# Side-chain changes in a nanobody against a Brachyspira lipocalin-like protein

A surface made of threonine-rich strands and the loops beside them poses a mixed chemical problem. Each threonine offers both a hydroxyl and a methyl group, and here these lie among greasy methionines, acidic aspartates and polar backbone. A binder has to cover the nonpolar parts while compensating any polar group that it strips of water. The target presenting this surface was a lipocalin-like domain-containing protein from Brachyspira, possibly a single domain of it, and the binder was a nanobody. All structures and binding outcomes described here were computed, not measured.

Target sequence: MKKIITTILALTLLSAFSMSCSKGFNFYDLGGTWVGNGGSFSIDTSAKTINKDNKIYTISGDLPETKAQMLTITFQNVDMGTTLVFTSKTEANGTGDFNGSWTKQ

Starting nanobody sequence: DVQLVESGGGLVQAGGSLRLSCAASGFNVSDDVMYWGRQAPGKGREWVSGIDPIDGYTYYADSVKGRFTISRDNAKNTLYLQMNNLKPEDTALYYCARLDVTHSFKLYWGQGTQVTVSS

The two are predicted to dock like this:
């Protein structure tokens, strides 16, 4: 009985660990301050906005709730040449107004 | 030698459908972030839809969600935009774009294809 319970718990933990290691991230993992050569910006995940240079950028379109290895962000009422691509919880690259590389603090 | 060539535009009545194509060369469409954007006369460039390389997640502007579908055919190295239930406000020059996420993180544009939706 004790061995069976221990084995079931170990299998459950291994399954959860495996899923966690392969999951990636979503928008709600990215909140906070990001810095790069172009200055800094902050992500407000509740408002779905990014603040850079006292300008509020409202995110366009739906944001996936499922976790992924990459997330591309575009904006309302901004030229489509302005984008952010997040390649991890701590690394991003942008174009246009967000040109350059960015790292989460 | 990166090229993006759009085709499939034309004149269509409201409620109709069109499928746009973007033939790519110099890179693989499956390796990079690919977009469709549009520009109506006298307006700025608006993104319409995008597809990410790693997980292939698709994105849509609110104005087209449920009506437009982005897809790609890796064998033909081609990006598609299926546009259904077209409206006059969809009238624009449509172009595809590539964001090189493997090296430069530079954005590349096609020349566009005109879509005109009559009422």
């Amino acid at each position: 009985m004790k061995k069976i319970i221990t084995t079931i718990l170990a299998l459950t933990l291994l399954s959860a660990f495996s899923m966690s290691c392969s999951k990636g991230f979503n928008f709600y993992d990215l909140g906070g301050t990001w810095v790069g050569n172009g200055g800094s910006f902050s992500i407000d995940t509740s408002a779905k906005t990014i603040n850079k240079d006292n300008k509020i950028y409202t995110i366009s379109g739906d944001l996936p709730e499922t976790k992924a290895q990459m997330l591309t962000i575009t904006f309302q009422n901004v030229d489509m040449g302005t984008t952010l691509v997040f390649t991890s919880k701590t690394e991003a690259n942008g174009t246009g107004d967000f040109n350059g590389s960015w790292t989460k603090q | 030698d990166v090229q993006l060539v759009e085709s499939g535009g034309g004149l269509v009545q409201a409620g109709g459908s069109l499928r746009l194509s973007c033939a790519a060369s110099g890179f693989n469409v499956s390796d990079d972030v690919m977009y469709w954007g549009r520009q109506a006369p006298g307006k700025g460039r608006e993104w319409v839809s995008g597809i990410d390389p790693i997980d292939g997640y698709t994105y849509y502007a609110d104005s087209v969600k449920g009506r437009f579908t982005i897809s790609r055919d890796n064998a033909k190295n081609t990006l598609y935009l299926q546009m259904n239930n077209l409206k006059p406000e969809d009238t624009a020059l449509y172009y595809c774009a590539r964001l090189d996420v493997t090296h430069s993180f530079k954005l590349y544009w096609g020349q566009g294809t005109q879509v005109t939706v009559s009422s």

Residues are numbered sequentially along each chain, without an antibody numbering scheme.

In the starting model, the binder's first recognition loop, CDR1, set Val33 and Tyr35 against target Thr72. CDR2 faced target Pro64 and the stretch from Gln69 to Thr72, while CDR3 reached target Met70, Gly81, Val85 and Asn93. From the framework, Arg45 formed a salt bridge with target Asp79, and Trp47 rested on target Ser60 and Thr74. A script chose each change and applied it to the best design so far, the incumbent.

## Trial 1: Tyr57→Phe

Tyr57→Phe in the binder's CDR2 was predicted to leave binding about as it was. Tyrosine had lain against target Pro64, whereas phenylalanine, lacking the hydroxyl, met target Thr66 and Ala68. One loop contact apparently substituted for another, and the starting design remained the incumbent.

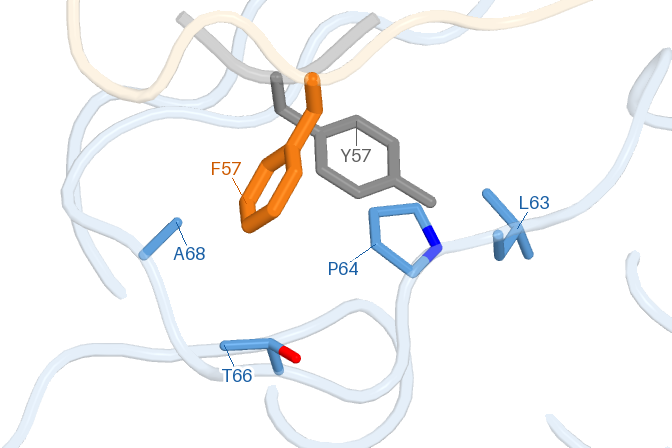
Tyr57→Phe near target Pro64, Thr66 and Ala68, with the old side chain gray, the new one orange and target residues blue. Only one of the repeated predictions is pictured each time, with dashes for its possible hydrogen bonds; the text follows the consensus of the predictions, so the two can differ.

## Trial 2: Phe105→His

With Phe105→His in CDR3, the binder was computed to be roughly on par with the incumbent. The smaller, more polar ring kept the contact with target Asn93. Elsewhere, binder Tyr57 reached target Ala68 and binder Tyr95 reached target Met80, without evident benefit. The change was not kept.

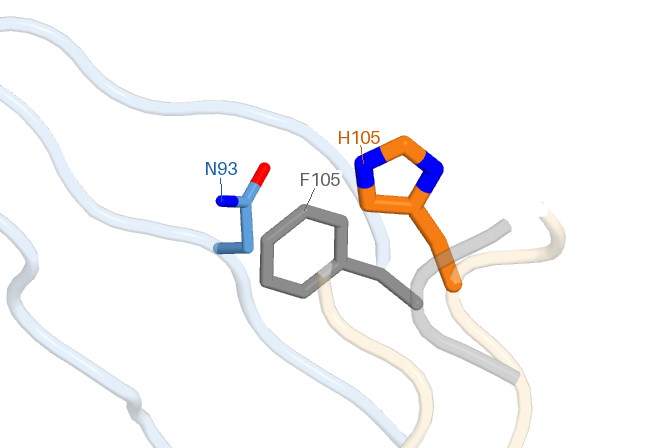
Phe105→His beside target Asn93.

## Trial 3: Asp52→Leu

When Asp52→Leu was put into CDR2, predicted affinity fell. Aspartate had hydrogen-bonded to target Thr72, and leucine could only lean against it. Binder Tyr35 gained a hydrogen bond to that threonine but lost contact with target Met80. A hydrocarbon seemed a poor replacement for a polar partner here, so aspartate stayed.

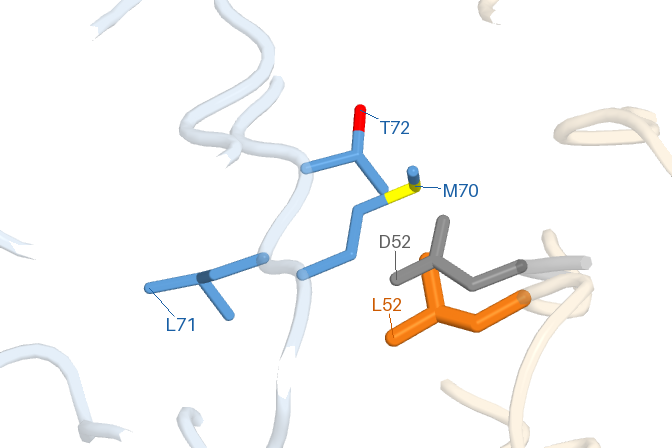
Asp52→Leu with target Met70, Leu71 and Thr72.

## Trial 4: Asp52→Gln

Asp52→Gln strengthened modelled binding. The hydrogen bond to target Thr72 gave way to one with the backbone of target Met70. Glutamine is neutral, reaches farther than aspartate and can donate as well as accept hydrogen bonds, any of which may have suited this stretch of backbone. This design became the incumbent.

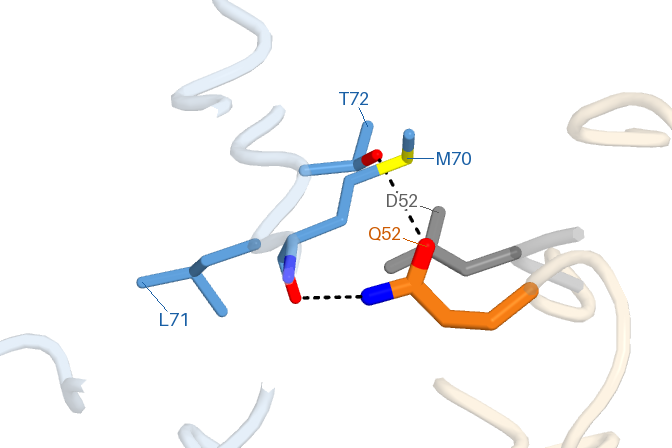
Asp52→Gln with target Met70, Leu71 and Thr72.

## Trial 5: Tyr59→Arg

With Tyr59→Arg in CDR2, the binder was predicted to be tighter than the incumbent. Tyrosine had covered target Pro64 and Leu71. Arginine instead hydrogen-bonded to the backbone of target Ser60, Asp62 and Thr72, bridging a loop and a strand. Its guanidinium group can donate to several carbonyl oxygens at once, a plausible source of the gain.

Binder Tyr35 also traded its nonpolar contacts with target Thr74 and Thr83 for a hydrogen bond to Thr83, and binder Arg45 added a backbone hydrogen bond to target Asp79. Arg59 was carried forward alongside Gln52.

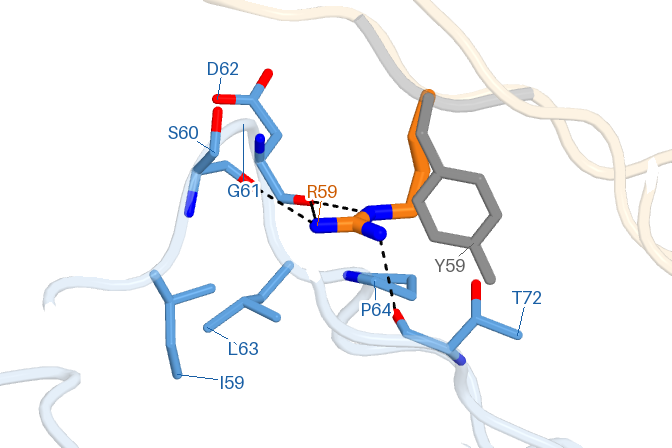
Tyr59→Arg among target Ser60, Asp62, Pro64 and Thr72.

## Trial 6: Phe105→His

When Phe105→His was put into this newer incumbent, computed affinity dropped. Histidine again touched target Asn93, and binder Tyr95 gained contact with target Met80. However, the hydrogen bonds just acquired by binder Tyr35 and Arg45 disappeared, and binder Val101 left target Met70. The cost may therefore have arisen away from the changed residue. Phenylalanine was retained.

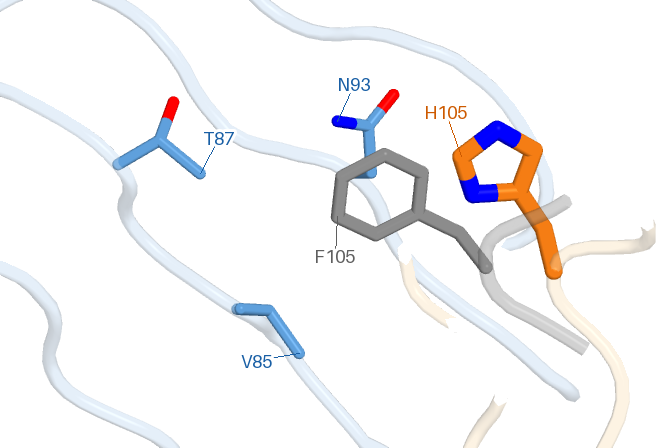
Phe105→His near target Val85, Thr87 and Asn93.

## Trial 7: Leu107→Ser

Leu107→Ser in CDR3 left predicted binding essentially unchanged. Leucine had rested on target Gly81, while serine only grazed target Gly81 and Thr95. Hydrogen bonds shifted elsewhere, with gains by binder Tyr35 and Gln52 and losses by Tyr35 and Arg45. Leucine's bulk appeared dispensable, but serine offered no advantage and was not adopted.

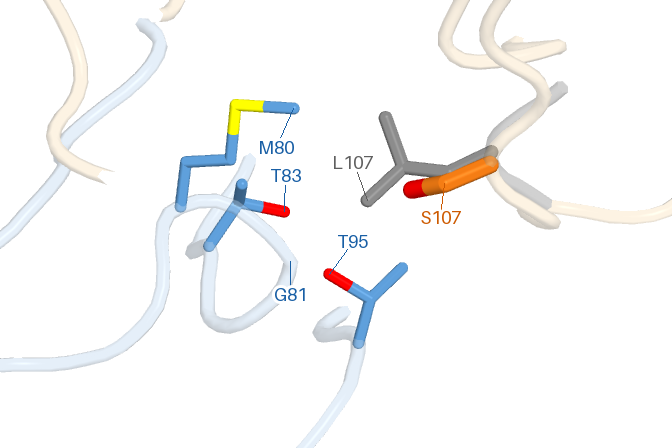
Leu107→Ser near target Met80, Gly81, Thr83 and Thr95.

## Trial 8: Arg59→Leu

With Arg59→Leu, the binder was expected to be looser than the incumbent. Leucine's side chain cannot form hydrogen bonds, and arginine's links to the target backbone were reduced to faint contact with Asp62 and Thr72. Among other shifts, binder Gln52 lost its bond to target Met70. This suggested that the polar tip of arginine mattered, and Arg59 stayed.

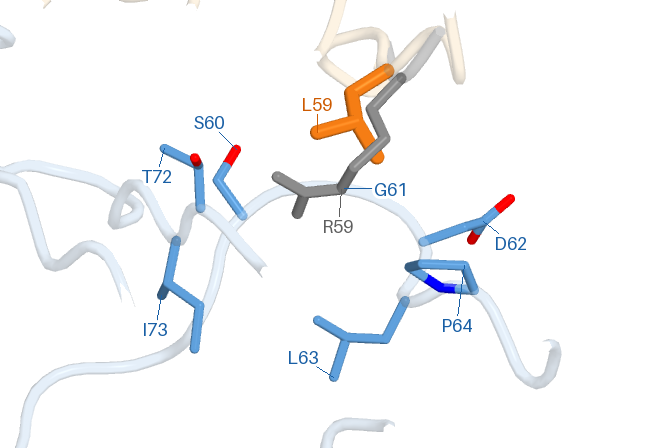
Arg59→Leu among target Ser60, Asp62 and Thr72.

## Trial 9: Tyr57→Asp

When Tyr57→Asp was introduced, modelled affinity held. The short acidic side chain scarcely reached target Pro64, where the ring had lain. Binder Gln52 gained a hydrogen bond to target Thr72, while binder Tyr35 exchanged its bond to target Thr83 for contact with Thr74. The ring's contribution seemed small or readily offset, and the incumbent stood.

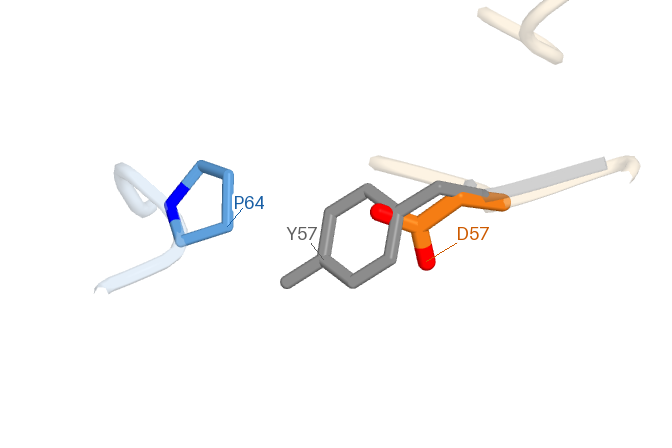
Tyr57→Asp beside target Pro64.

## Trial 10: Val33→Tyr

Val33→Tyr in CDR1 was predicted to strengthen binding. Valine had touched only target Thr72, but tyrosine extended across Thr74 as well. Alternate residues of a strand point the same way, so a broad ring can plausibly cover both threonines.

The surroundings also adjusted. Binder Tyr35 and Tyr57 gained hydrogen bonds to the backbone of target Met80 and Asp62, respectively, while Tyr35 lost its bond to target Thr83 and binder Arg45 its backbone bond to target Asp79. Some of the benefit may thus have been indirect. Tyr33 joined Gln52 and Arg59 in the incumbent.

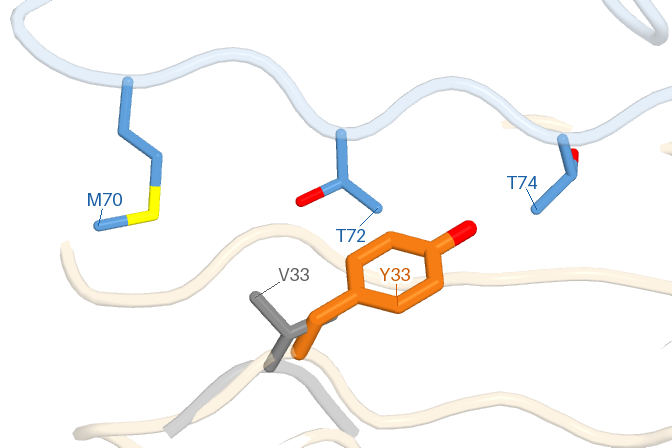
Val33→Tyr with target Met70, Thr72 and Thr74.

## Trial 11: Tyr35→Arg

With Tyr35→Arg in CDR1, the binder was computed to be looser than the incumbent. Arginine preserved the contact with target Met80 and the hydrogen bond to its backbone, and even added a bond to target Thr83. Yet binder Tyr33 lost target Thr74, and binder Tyr57 lost its bond to target Asp62. Disturbed neighbours, or the cost of partly burying a charge, may have outweighed the added bond. The change was dropped.

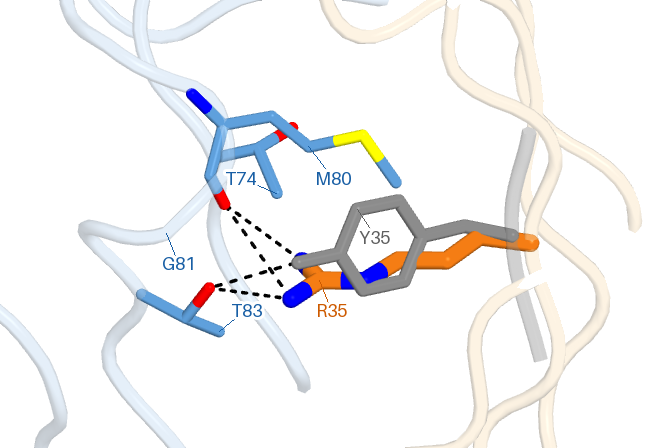
Tyr35→Arg among target Thr74, Met80, Gly81 and Thr83.

## Trial 12: Phe105→His

When Phe105→His was put into the design carrying Tyr33, predicted affinity declined. Phenylalanine now lay against both target Thr87 and Asn93, and histidine kept only Asn93. The larger, less polar ring probably covered this patch better, and it was retained. The same change had been neutral in the starting design, showing how an outcome can depend on its background.

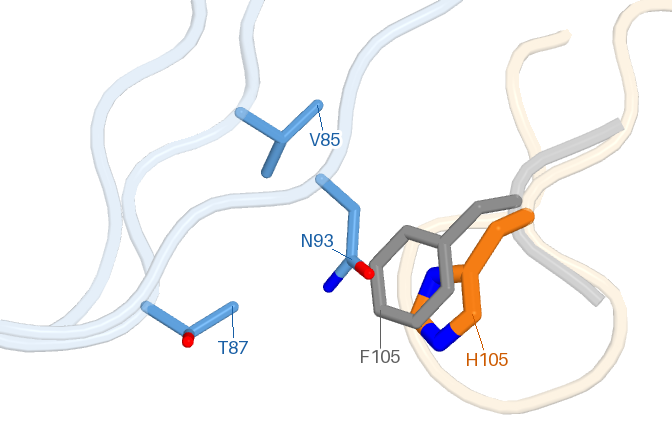
Phe105→His with target Val85, Thr87 and Asn93.

## Trial 13: Arg59→Lys

Arg59→Lys weakened modelled binding. Lysine kept the positive charge and the hydrogen bond to the backbone of target Thr72, but lost those to Ser60 and Asp62. Binder Tyr33 also slipped off target Thr74, and binder Tyr57 lost its backbone partner. Charge alone was apparently insufficient, perhaps because a compact ammonium group cannot span what a guanidinium can. Arginine stayed.

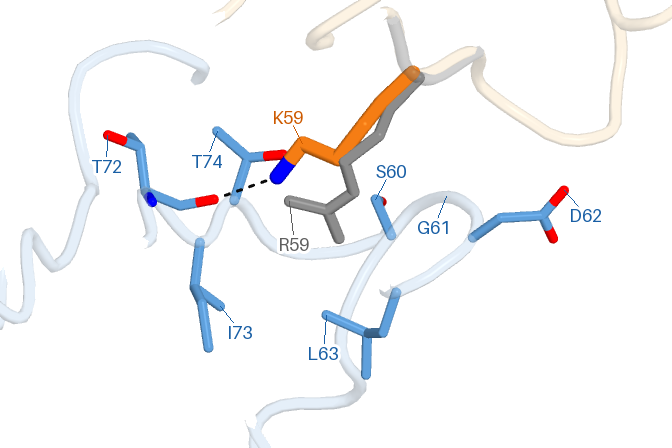
Arg59→Lys among target Ser60, Asp62, Thr72 and Thr74.

## Trial 14: Gln52→Leu

With Gln52→Leu, the binder was predicted to hold less tightly than the incumbent. By this stage glutamine sat against target Thr72 and hydrogen-bonded to its backbone. Leucine, similar in size but nonpolar, hardly met that residue, and binder Tyr57 lost its bond to target Asp62. This again pointed to a need for hydrogen bonding at position 52, where glutamine remained.

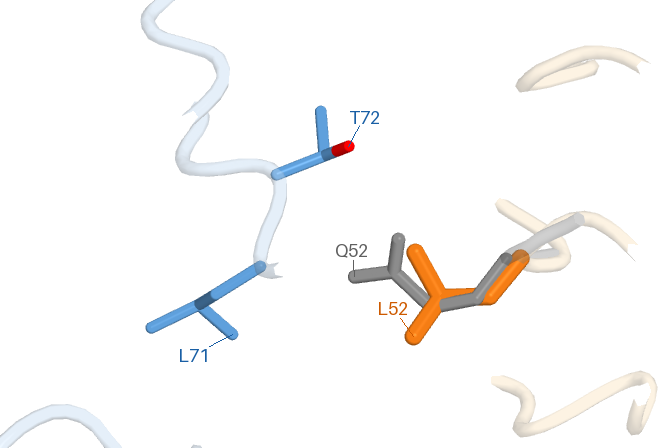
Gln52→Leu beside target Leu71 and Thr72.

## Trial 15: Arg59→Phe

When Arg59→Phe was introduced, computed affinity fell steeply. The ring made none of arginine's hydrogen bonds and merely brushed target Thr72. Binder Gln52 and Tyr57 lost their own bonds to the target backbone, and binder Tyr33 lost target Thr74. A rigid, nonpolar group facing polar backbone seemed to unsettle the whole neighbourhood. The incumbent was kept.

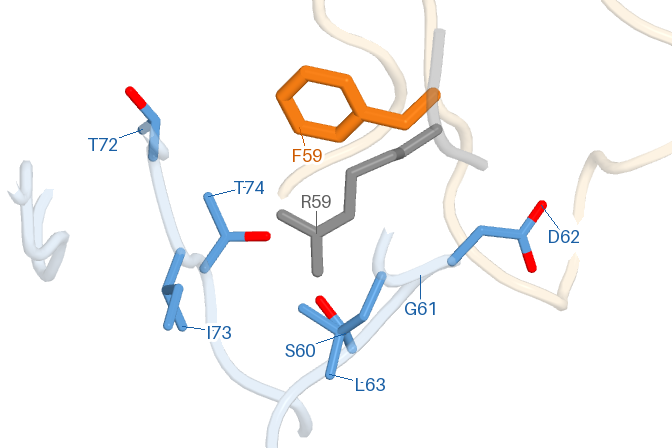
Arg59→Phe among target Ser60, Asp62, Thr72 and Thr74.

## Trial 16: Gln52→Tyr

Gln52→Tyr was predicted to weaken binding. Tyrosine maintained the contact and backbone hydrogen bond with target Thr72, and additionally touched target Met70 and Leu71. These contacts did not explain the loss, although the bulkier ring may have been harder to accommodate. Glutamine stayed.

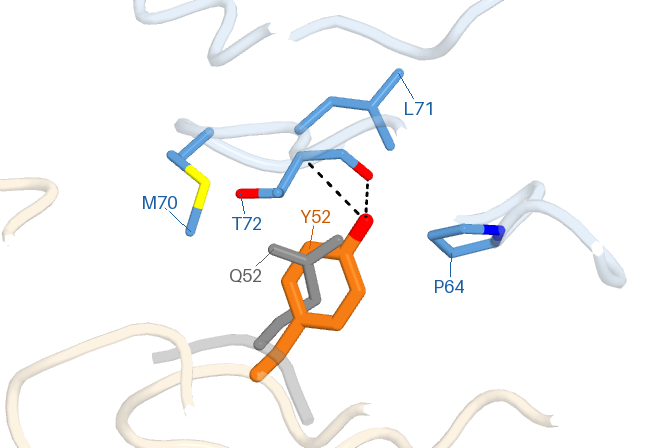
Gln52→Tyr near target Pro64, Met70, Leu71 and Thr72.

## Trial 17: Tyr35→Gly

With Tyr35→Gly, the binder was modelled as about level with the incumbent. Glycine made no lasting contact with the target, but binder Trp47 took over tyrosine's role, hydrogen-bonding to the backbone of target Met80 and settling against Met80 and Thr83. In the process Trp47 left target Ser60, and binder Arg59 lost its bond to target Asp62. Compensation by the tryptophan probably masked the missing ring. The change was not carried forward.

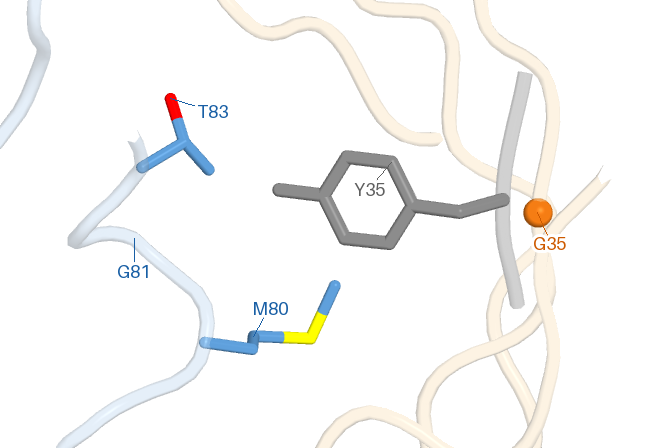
Tyr35→Gly near target Met80, Gly81 and Thr83.

## The resulting design

The best design was the one formed in trial 10, combining Val33→Tyr, Asp52→Gln and Tyr59→Arg. Its predicted binding was far better than that of the starting nanobody, and its interface was modelled with confidence.

Final nanobody sequence: DVQLVESGGGLVQAGGSLRLSCAASGFNVSDDYMYWGRQAPGKGREWVSGIQPIDGYTRYADSVKGRFTISRDNAKNTLYLQMNNLKPEDTALYYCARLDVTHSFKLYWGQGTQVTVSS

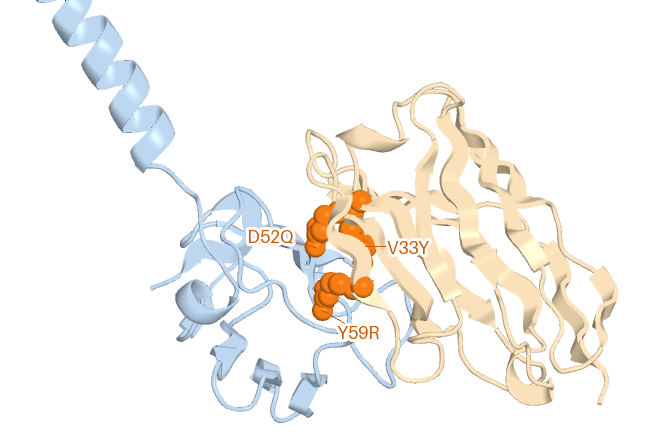
The whole final complex, with the target pale blue, the binder pale orange and the side chains that differ from the start as orange spheres.

## What this target wants from a binder

The predictions most clearly favored side chains that hydrogen-bond to the target's backbone from CDR2. At binder position 59 that meant arginine, bridging target Ser60, Asp62 and Thr72. Tyrosine, lysine and leucine all fared worse, and phenylalanine far worse. At position 52 they favored glutamine, a neutral, flexible polar residue, over charged aspartate, nonpolar leucine or bulky tyrosine.

Around these polar contacts, the predictions favored aromatic cover: tyrosine at binder position 33 across target Thr72 and Thr74, and phenylalanine at 105 against target Thr87 and Asn93. Binder positions 57 and 107 tolerated the replacements tried, and 35 tolerated glycine but not arginine. Binder Arg45, Trp47, Leu99 and Val101 also lay in the interface, but were never varied, so their preferences remained untested.

The models argued against putting hydrocarbon where a side chain had served the backbone around target Thr72, against treating lysine as equivalent to arginine, and against histidine at binder position 105 once the rest of the interface had improved.